# A two-helix minibinder for NasT

Our target is the response regulator NasT from Butyrivibrio.

Target sequence: MANVVVAFAKDTDSGNFKNILVRRGFNVAAVCNSGAQALTAMENLGNGVIVCGYRLGDMICEELAADLPSYFQMLLIASPSKLEEVDLPENVISLQTPLQTDVLVSTLNMMLEGVSRKRRKSRENNKRERTEKEKETIRKAKELLMERHKMTEPEAHHYLQKCSMDSGTGIVEAAEMIISLNSV

Starting binder sequence: SAEEIRRLRAIRRYANRRMLRLYRELKAIRRRAGGDLSADDRRQIAEIKQEMQEYDDLYFASFRALEALEQ

The predicted pose of the binder on its target:
């Protein structure tokens, strides 16, 4: 489940938003009153939405938005007059005060679903690329074993499995070791 | 005999673990050098690879001896 970070300069505002969101079933993973604190929390969490006000103790929303981690979006809560003063990037959605709770909840749900889909797609791509590289590494090691030790391909595969078992490592690291021995 | 098989398996495992330790030392040298290997780094890598080769030969010999006994 994606994380919600709540960040407002006043502790009472942060507490109020936390209580509203927790009551509605959101995972409020951090409550902050500074941009630096919020950035550290978001980096540790990996993905989610920050619900924040216009100004924090150490920075304004535009500065925070510029440094948002890749899988975080911002939901900015501010008065109409404050919203007229800002030029917000694409990763920021704003809601003006006075705020209806149902609008907050529906907007936040939509944003969290979007972030989760993006995170899943990125992880699937990284896993696929890693798997292809691992297959190539194993193949290269088998070819070296076949040449060096005069093995058939099944014998080279069996040899690598024994190396992996004997060392207590995965077959990929065993293959990397064989490759390093036979490389320049 | 069962005792000889156990002894050969121990030798095989020992040789492989020594190779792995040496491999990890080799990786550490390359990581510290960041692709800019000094003459001293190159000498260390060559010594490590030679020692790895000795353990690879021992591993292969014990692997083949075990296959012959386990047929």
């Amino acid at each position: 489940m994606a994380n919600v970070v709540v960040a407002f300069a006043k502790d009472t505002d942060s507490g109020n938003f936390k209580n509203i969101l927790v009551r509605r079933g959101f995972n409020v993973a951090a409550v902050c009153n500074s941009g630096a604190q919020a950035l550290t929390a978001m980096e540790n969490l990996g993905n989610g939405v920050i619900v924040c006000g216009y100004r924090l103790g150490d920075m304004i929303c535009e500065e925070l938005a510029a440094d948002l981690p890749s899988y975080f979006q911002m939901l900015l809560i501010a008065s109409p007059s404050k919203l007229e003063e800002v030029d917000l990037p694409e990763n920021v959605i704003s809601l003006q005060t006075p705020l209806q709770t149902d609008v907050l909840v529906s907007t936040l749900n939509m944003m969290l679903e979007g972030v989760s889909r993006k995170r899943r797609k990125s992880r699937e791509n990284n896993k696929r690329e890693r798997t292809e590289k691992e297959k190539e590494t194993i193949r290269k090691a088998k070819e070296l074993l076949m040449e060096r030790h005069k093995m058939t391909e099944p014998e080279a595969h069996h040899y690598l499995q024994k190396c992996s078992m004997d060392s207590g490592t995965g077959i990929v690291e065993a293959a990397e070791m064989i490759i390093s021995l036979n490389s320049v | 005999s069962a005792e000889e098989i156990r002894r050969l398996r121990a030798i095989r495992r020992y040789a492989n673990r020594r190779m792995l330790r040496l491999y990890r030392e080799l990786k550490a040298i390359r990581r510290r050098a960041g692709g800019d290997l000094s003459a001293d780094d190159r000498r260390q890598i060559a010594e490590i690879k030679q020692e790895m080769q000795e353990y690879d030969d021992l591993y292969f010999a014990s692997f083949r001896a075990l296959e012959a006994l386990e047929q």

Every structure and binding outcome here comes from a model's prediction, and none from an experiment.

## The face around target C163

We begin with Y59F, on the binder's second helix. The tyrosine lies against target Y159, C163 and D166, and hydrogen-bonds to D166 and the backbone of K162 and C163. Predicted affinity decreases. Phenylalanine touches Y159, K162 and C163, but it leaves D166 and has no hydroxyl for those bonds. In this setting, the polar contacts seem worth having.

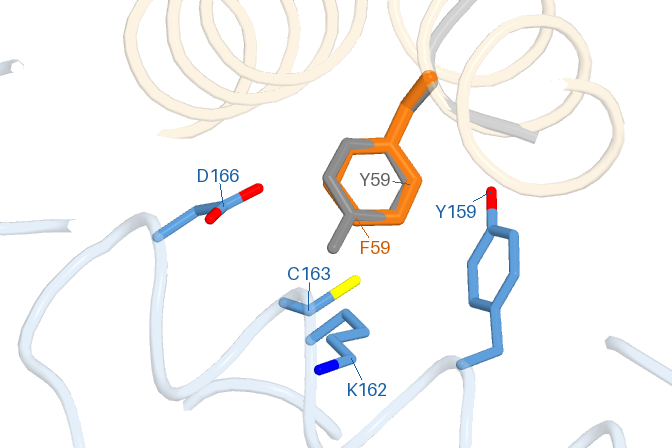
Y59F beside target Y159, K162, C163 and D166, with the old side chain gray, the new one orange and target residues blue. Here and below, any dashes link polar atoms that lie close in one sampled model; the text goes by what most predictions agree on, which may be fewer bonds.

The second trial is L20F+D56M. On the first helix, L20 touches target T169, E173 and M177; on the second, D56 forms a salt bridge with R148 and touches L181. This design is predicted to bind more weakly. F20 reaches C163, S167 and A174 while leaving E173, and M56 meets H149, I178 and L181. Binder R24 and D57 also lose their salt bridges. The added hydrophobic contact may not repay the lost charge pairs, though we cannot separate the two replacements.

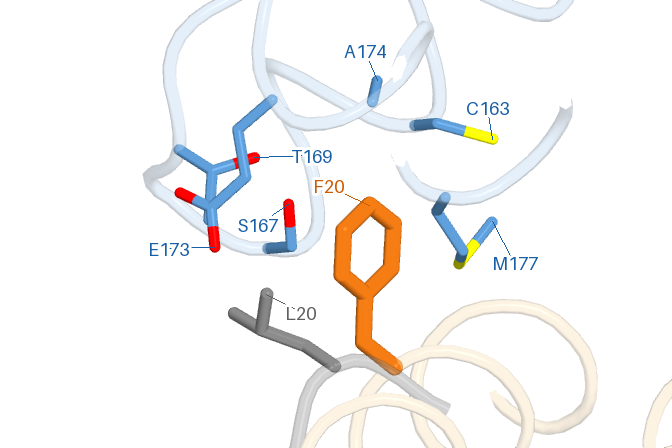
L20F among target C163, S167, T169, E173, A174 and M177.

## Along the second helix

Next comes A68R, near the binder's C-terminus, where alanine has no lasting contact with the target. Predicted affinity hardly moves. Arginine finds no partner either, presumably because this position lies outside the interface. The starting design remains our parent sequence.

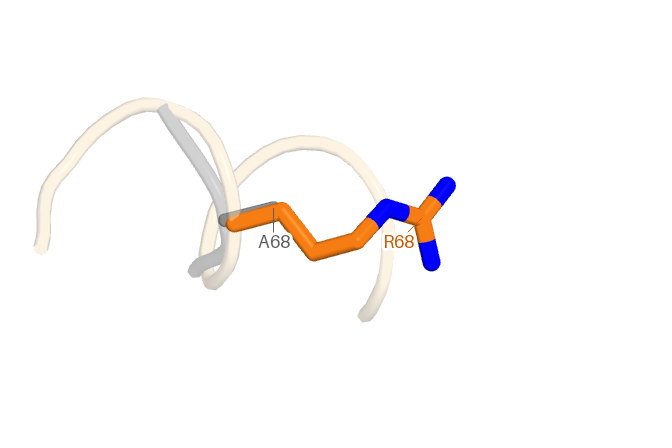
A68R, with no target residue near enough to draw.

Now take F63T. The phenylalanine rests against target H158, Y159 and K162. Predicted affinity decreases sharply, and the model cannot place the binder with confidence. We therefore have no reliable new contacts to read, but a small polar side chain probably cannot cover the surface that the ring did.

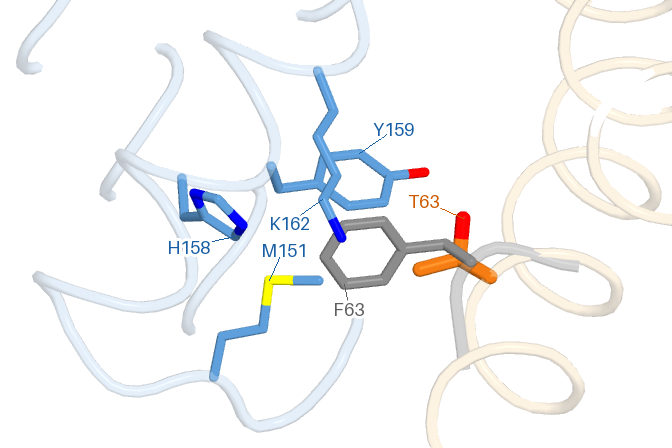
F63T with target M151, H158, Y159 and K162.

D57E lengthens an acidic side chain that forms a salt bridge with target R148. The design is predicted to bind about as tightly as before. Glutamate does not hold the bridge, and binder Q53 loses its hydrogen bond to R148. These contacts appear dispensable, perhaps because binder D56 still pairs with that arginine.

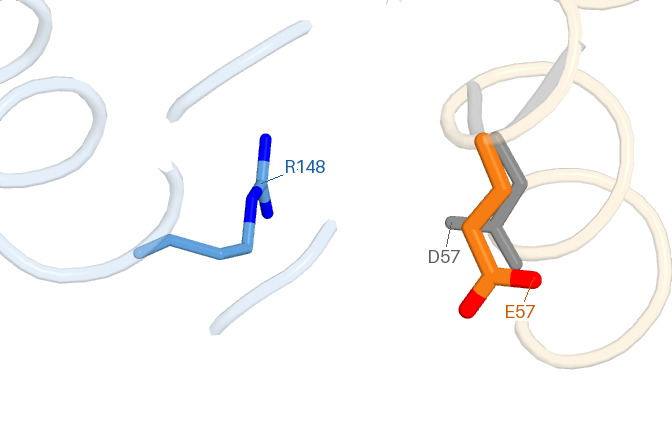
D57E beside target R148.

## The patches around target M177 and Y159

On the first helix, we try M19V+R24G. M19 touches target M177, and R24 forms a salt bridge with E173. Here predicted affinity decreases. Valine still reaches M177, glycine has no steady partner, and binder D56 loses its bridge to R148. Both new residues favor helices less than the ones they replace, which could contribute, but neither can be blamed individually.

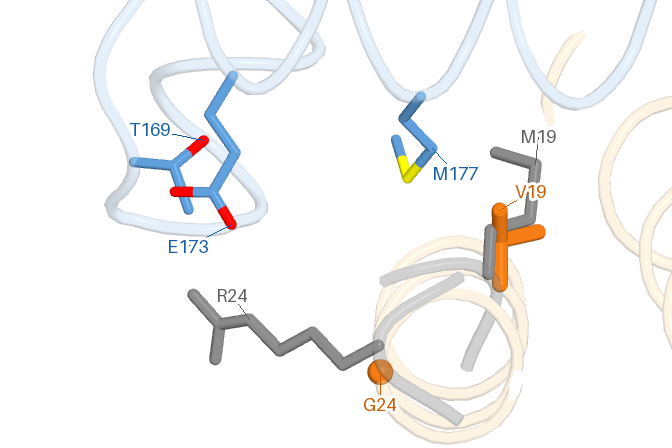
M19V+R24G with target T169, E173 and M177.

F60Y adds a hydroxyl to a second-helix ring that sits against target H149, M151 and Y159. The prediction is essentially unchanged. Tyrosine keeps the same neighbors, and binder E67 gains a hydrogen bond to H158. The site seems to accept either ring, and we stay with phenylalanine.

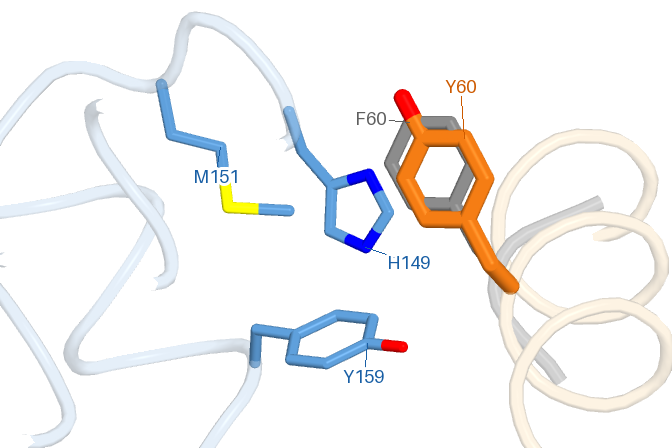
F60Y against target H149, M151 and Y159.

The next pair is Y23W+R64M. Y23 lies over target E176, M177 and S180, while R64 forms a salt bridge with E155. Together they are predicted to bind more weakly. Tryptophan adds contact with E173 and a hydrogen bond to S180, but methionine has no lasting partner. The cost could come from the lost bridge, the bulkier ring or both.

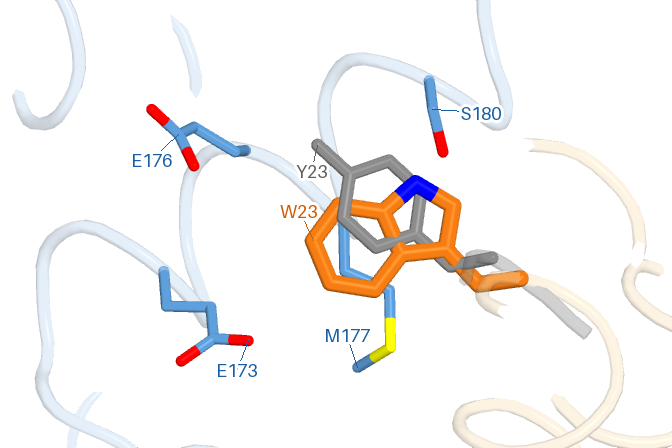
Y23W with target E173, E176, M177 and S180.

## The first helix and target E173

We return to position 24 with R24N alone, replacing the arginine that pairs with target E173. Predicted affinity increases, and this becomes the parent sequence. Asparagine has no steady contact with the target. Elsewhere, binder N16 moves its hydrogen bond from the backbone of C163 to that of S167, and binder Q53 now bonds to R148 through its backbone. The N16 shift also occurs in designs predicted to bind more weakly, so the contacts do not clearly explain the gain. We can say that this salt bridge is not required.

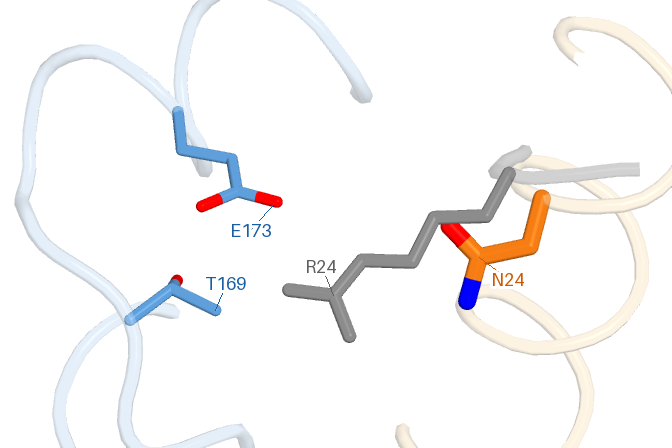
R24N near target T169 and E173.

N24Y then puts a ring in place of that unengaged asparagine. Predicted affinity stays about level. Tyrosine touches target E173 and hydrogen-bonds to it, yet brings no clear benefit, perhaps because water competes well for this acid. We keep N24.

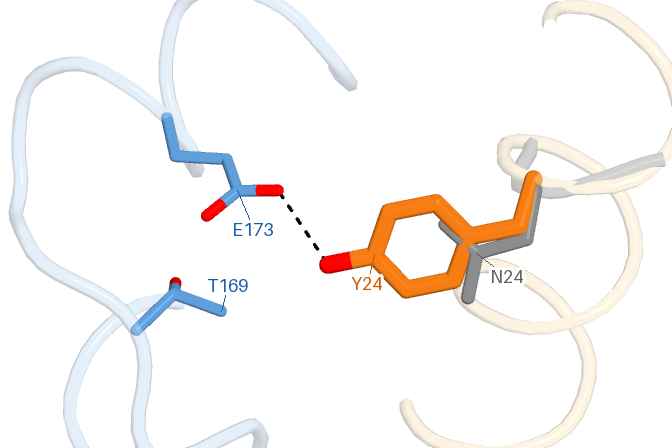
N24Y near target T169 and E173.

Now consider N16A+Y23F. N16 touches target D166 and S167 and hydrogen-bonds to the S167 backbone; Y23 still covers E176, M177 and S180. The pair is predicted to bind more tightly, and both replacements enter the parent sequence. A16 and F23 keep the same neighbors, although the bond to S167 disappears, and binder L20 gains contact with S167 and T169. Alanine may steady the helix and let it settle closer, while phenylalanine may suit the nonpolar M177. We cannot divide the credit.

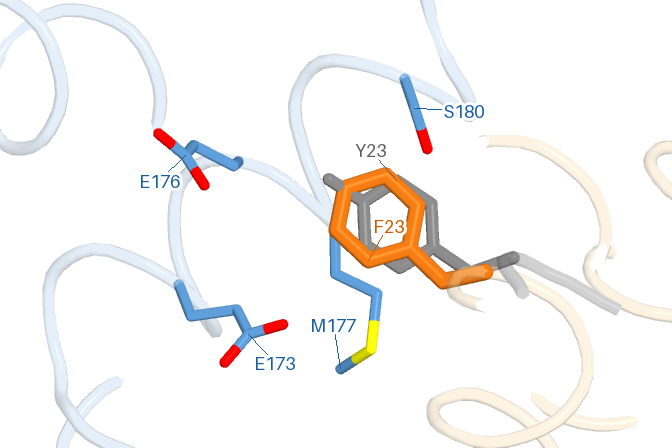
Y23F against target E173, E176, M177 and S180.

## Side chains across both helices

L20V+F60I shrinks a hydrophobic side chain on each helix. L20 now touches target S167, T169 and M177, and F60 touches H149, M151 and Y159. The result is a decrease in predicted affinity. Valine retains leucine's neighbors, but isoleucine no longer reaches M151, and binder D56 loses its bridge to R148. Less complete filling is a plausible cause, as is the lower helix preference of valine, but the effects are mixed together.

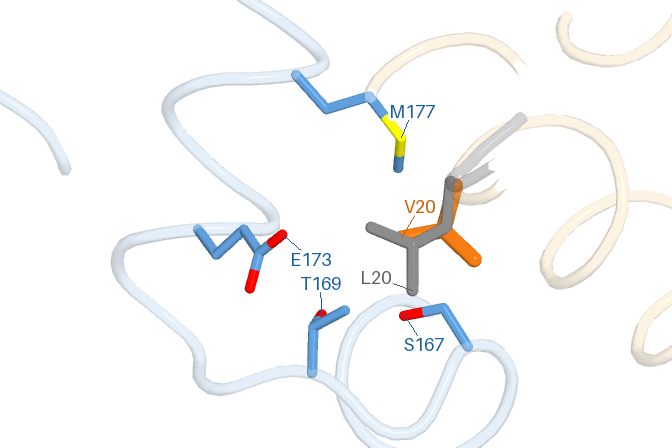
L20V with target S167, T169, E173 and M177.

We meet Y59F again, on a parent sequence carrying A16, F23 and N24. As before, the tyrosine touches target Y159, C163 and D166, with hydrogen bonds to D166 and the backbone of K162 and C163. This time predicted affinity increases, and we carry F59 forward. The ring touches Y159, K162 and C163 and, unlike in the first trial, stays against D166. Binder R30 and K49 also gain hydrogen bonds to the backbone of the target's C-terminal V184 and S183. The altered first helix may let the ring sit well enough to do without its hydroxyl. The same replacement can thus have opposite effects in different backgrounds.

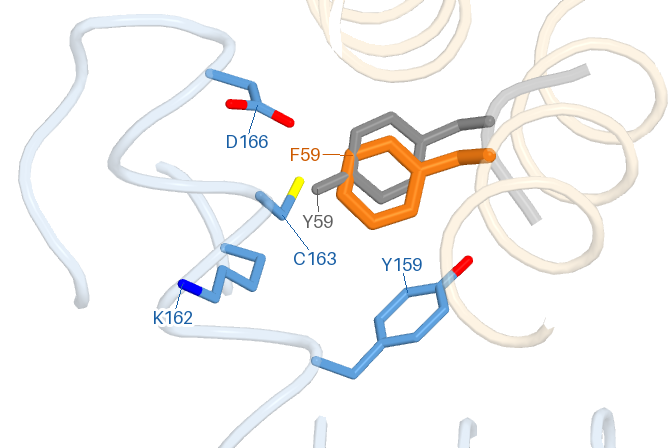
Y59F with target Y159, K162, C163 and D166.

In L26V+F63A, the first-helix leucine only grazes target S180, while F63 lies against H158, Y159 and K162. This design is predicted to bind far more weakly. Neither new side chain keeps a steady target contact. Since F63T alone also causes a large drop, losing the ring is the likelier cause, although V26 may contribute.

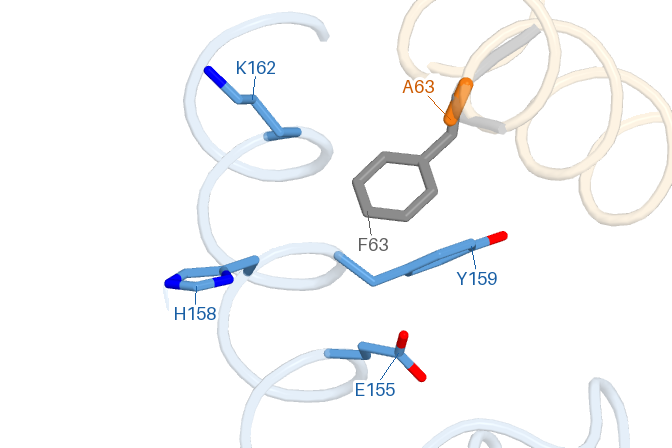
F63A with target E155, H158, Y159 and K162.

Q53G removes a second-helix side chain. The glutamine touches target R148 and L181, hydrogen-bonds to the L181 backbone, and bonds to R148 through its own backbone. We see little change in predicted affinity. Glycine keeps only the backbone bond to R148, suggesting that the side chain adds little overall. The parent sequence keeps Q53.

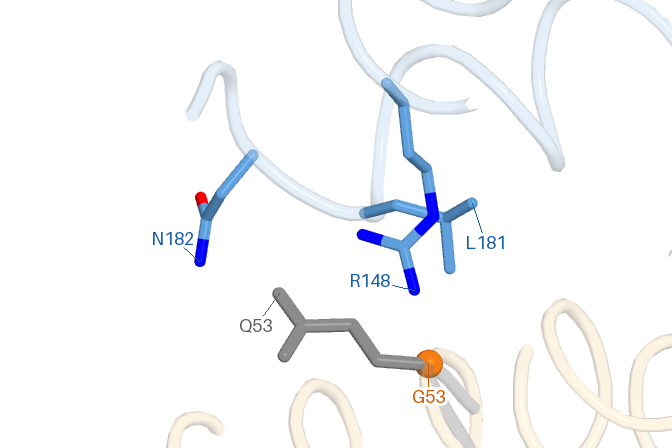
Q53G near target R148, L181 and N182.

## What this target wants

The best design carries N16A+Y23F+R24N+Y59F. It is predicted to bind far more tightly than the starting design, with a confidently modelled interface.

Final binder sequence: SAEEIRRLRAIRRYAARRMLRLFNELKAIRRRAGGDLSADDRRQIAEIKQEMQEYDDLFFASFRALEALEQ

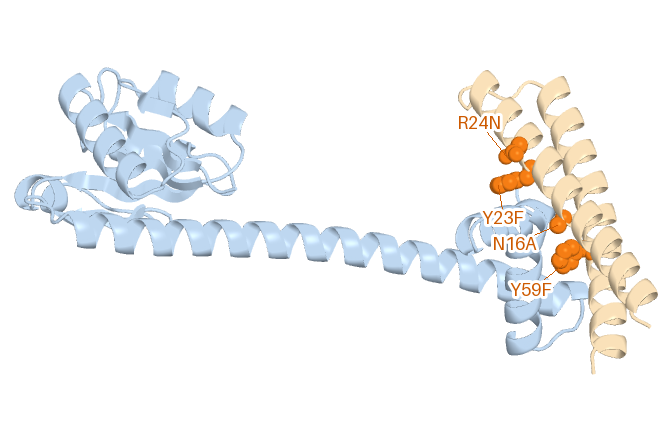
The final complex, with the target pale blue, the binder pale orange and side chains that differ from the start as orange spheres.

The predictions favor aromatic rings on the binder's second helix, gathered around target Y159. The clearest need is F63, against H158, Y159 and K162. Position 60 accepts phenylalanine or tyrosine beside H149 and M151. At position 59, phenylalanine is favored with the revised first helix, and tyrosine with the original.

On the first helix, they favor the small A16 beside target D166 and S167 together with F23 over M177, flanked by the hydrophobic M19 and L20. Position 24 does better with neutral asparagine or tyrosine than with arginine.

Around this core, binder D56 pairs with target R148, R64 with E155, R12 with D166 and K27 with E173. Keeping D56 and R64 is prudent, although none of these pairs is tested alone. Positions 53, 57 and 68 tolerate the replacements tried.

Above all, the predictions argue against a small side chain at position 63. They also caution, from paired replacements only, against resizing L20, shrinking M19 or F60, and placing glycine at 24 or tryptophan at 23. An extra hydrogen bond or salt bridge does not by itself promise higher predicted affinity.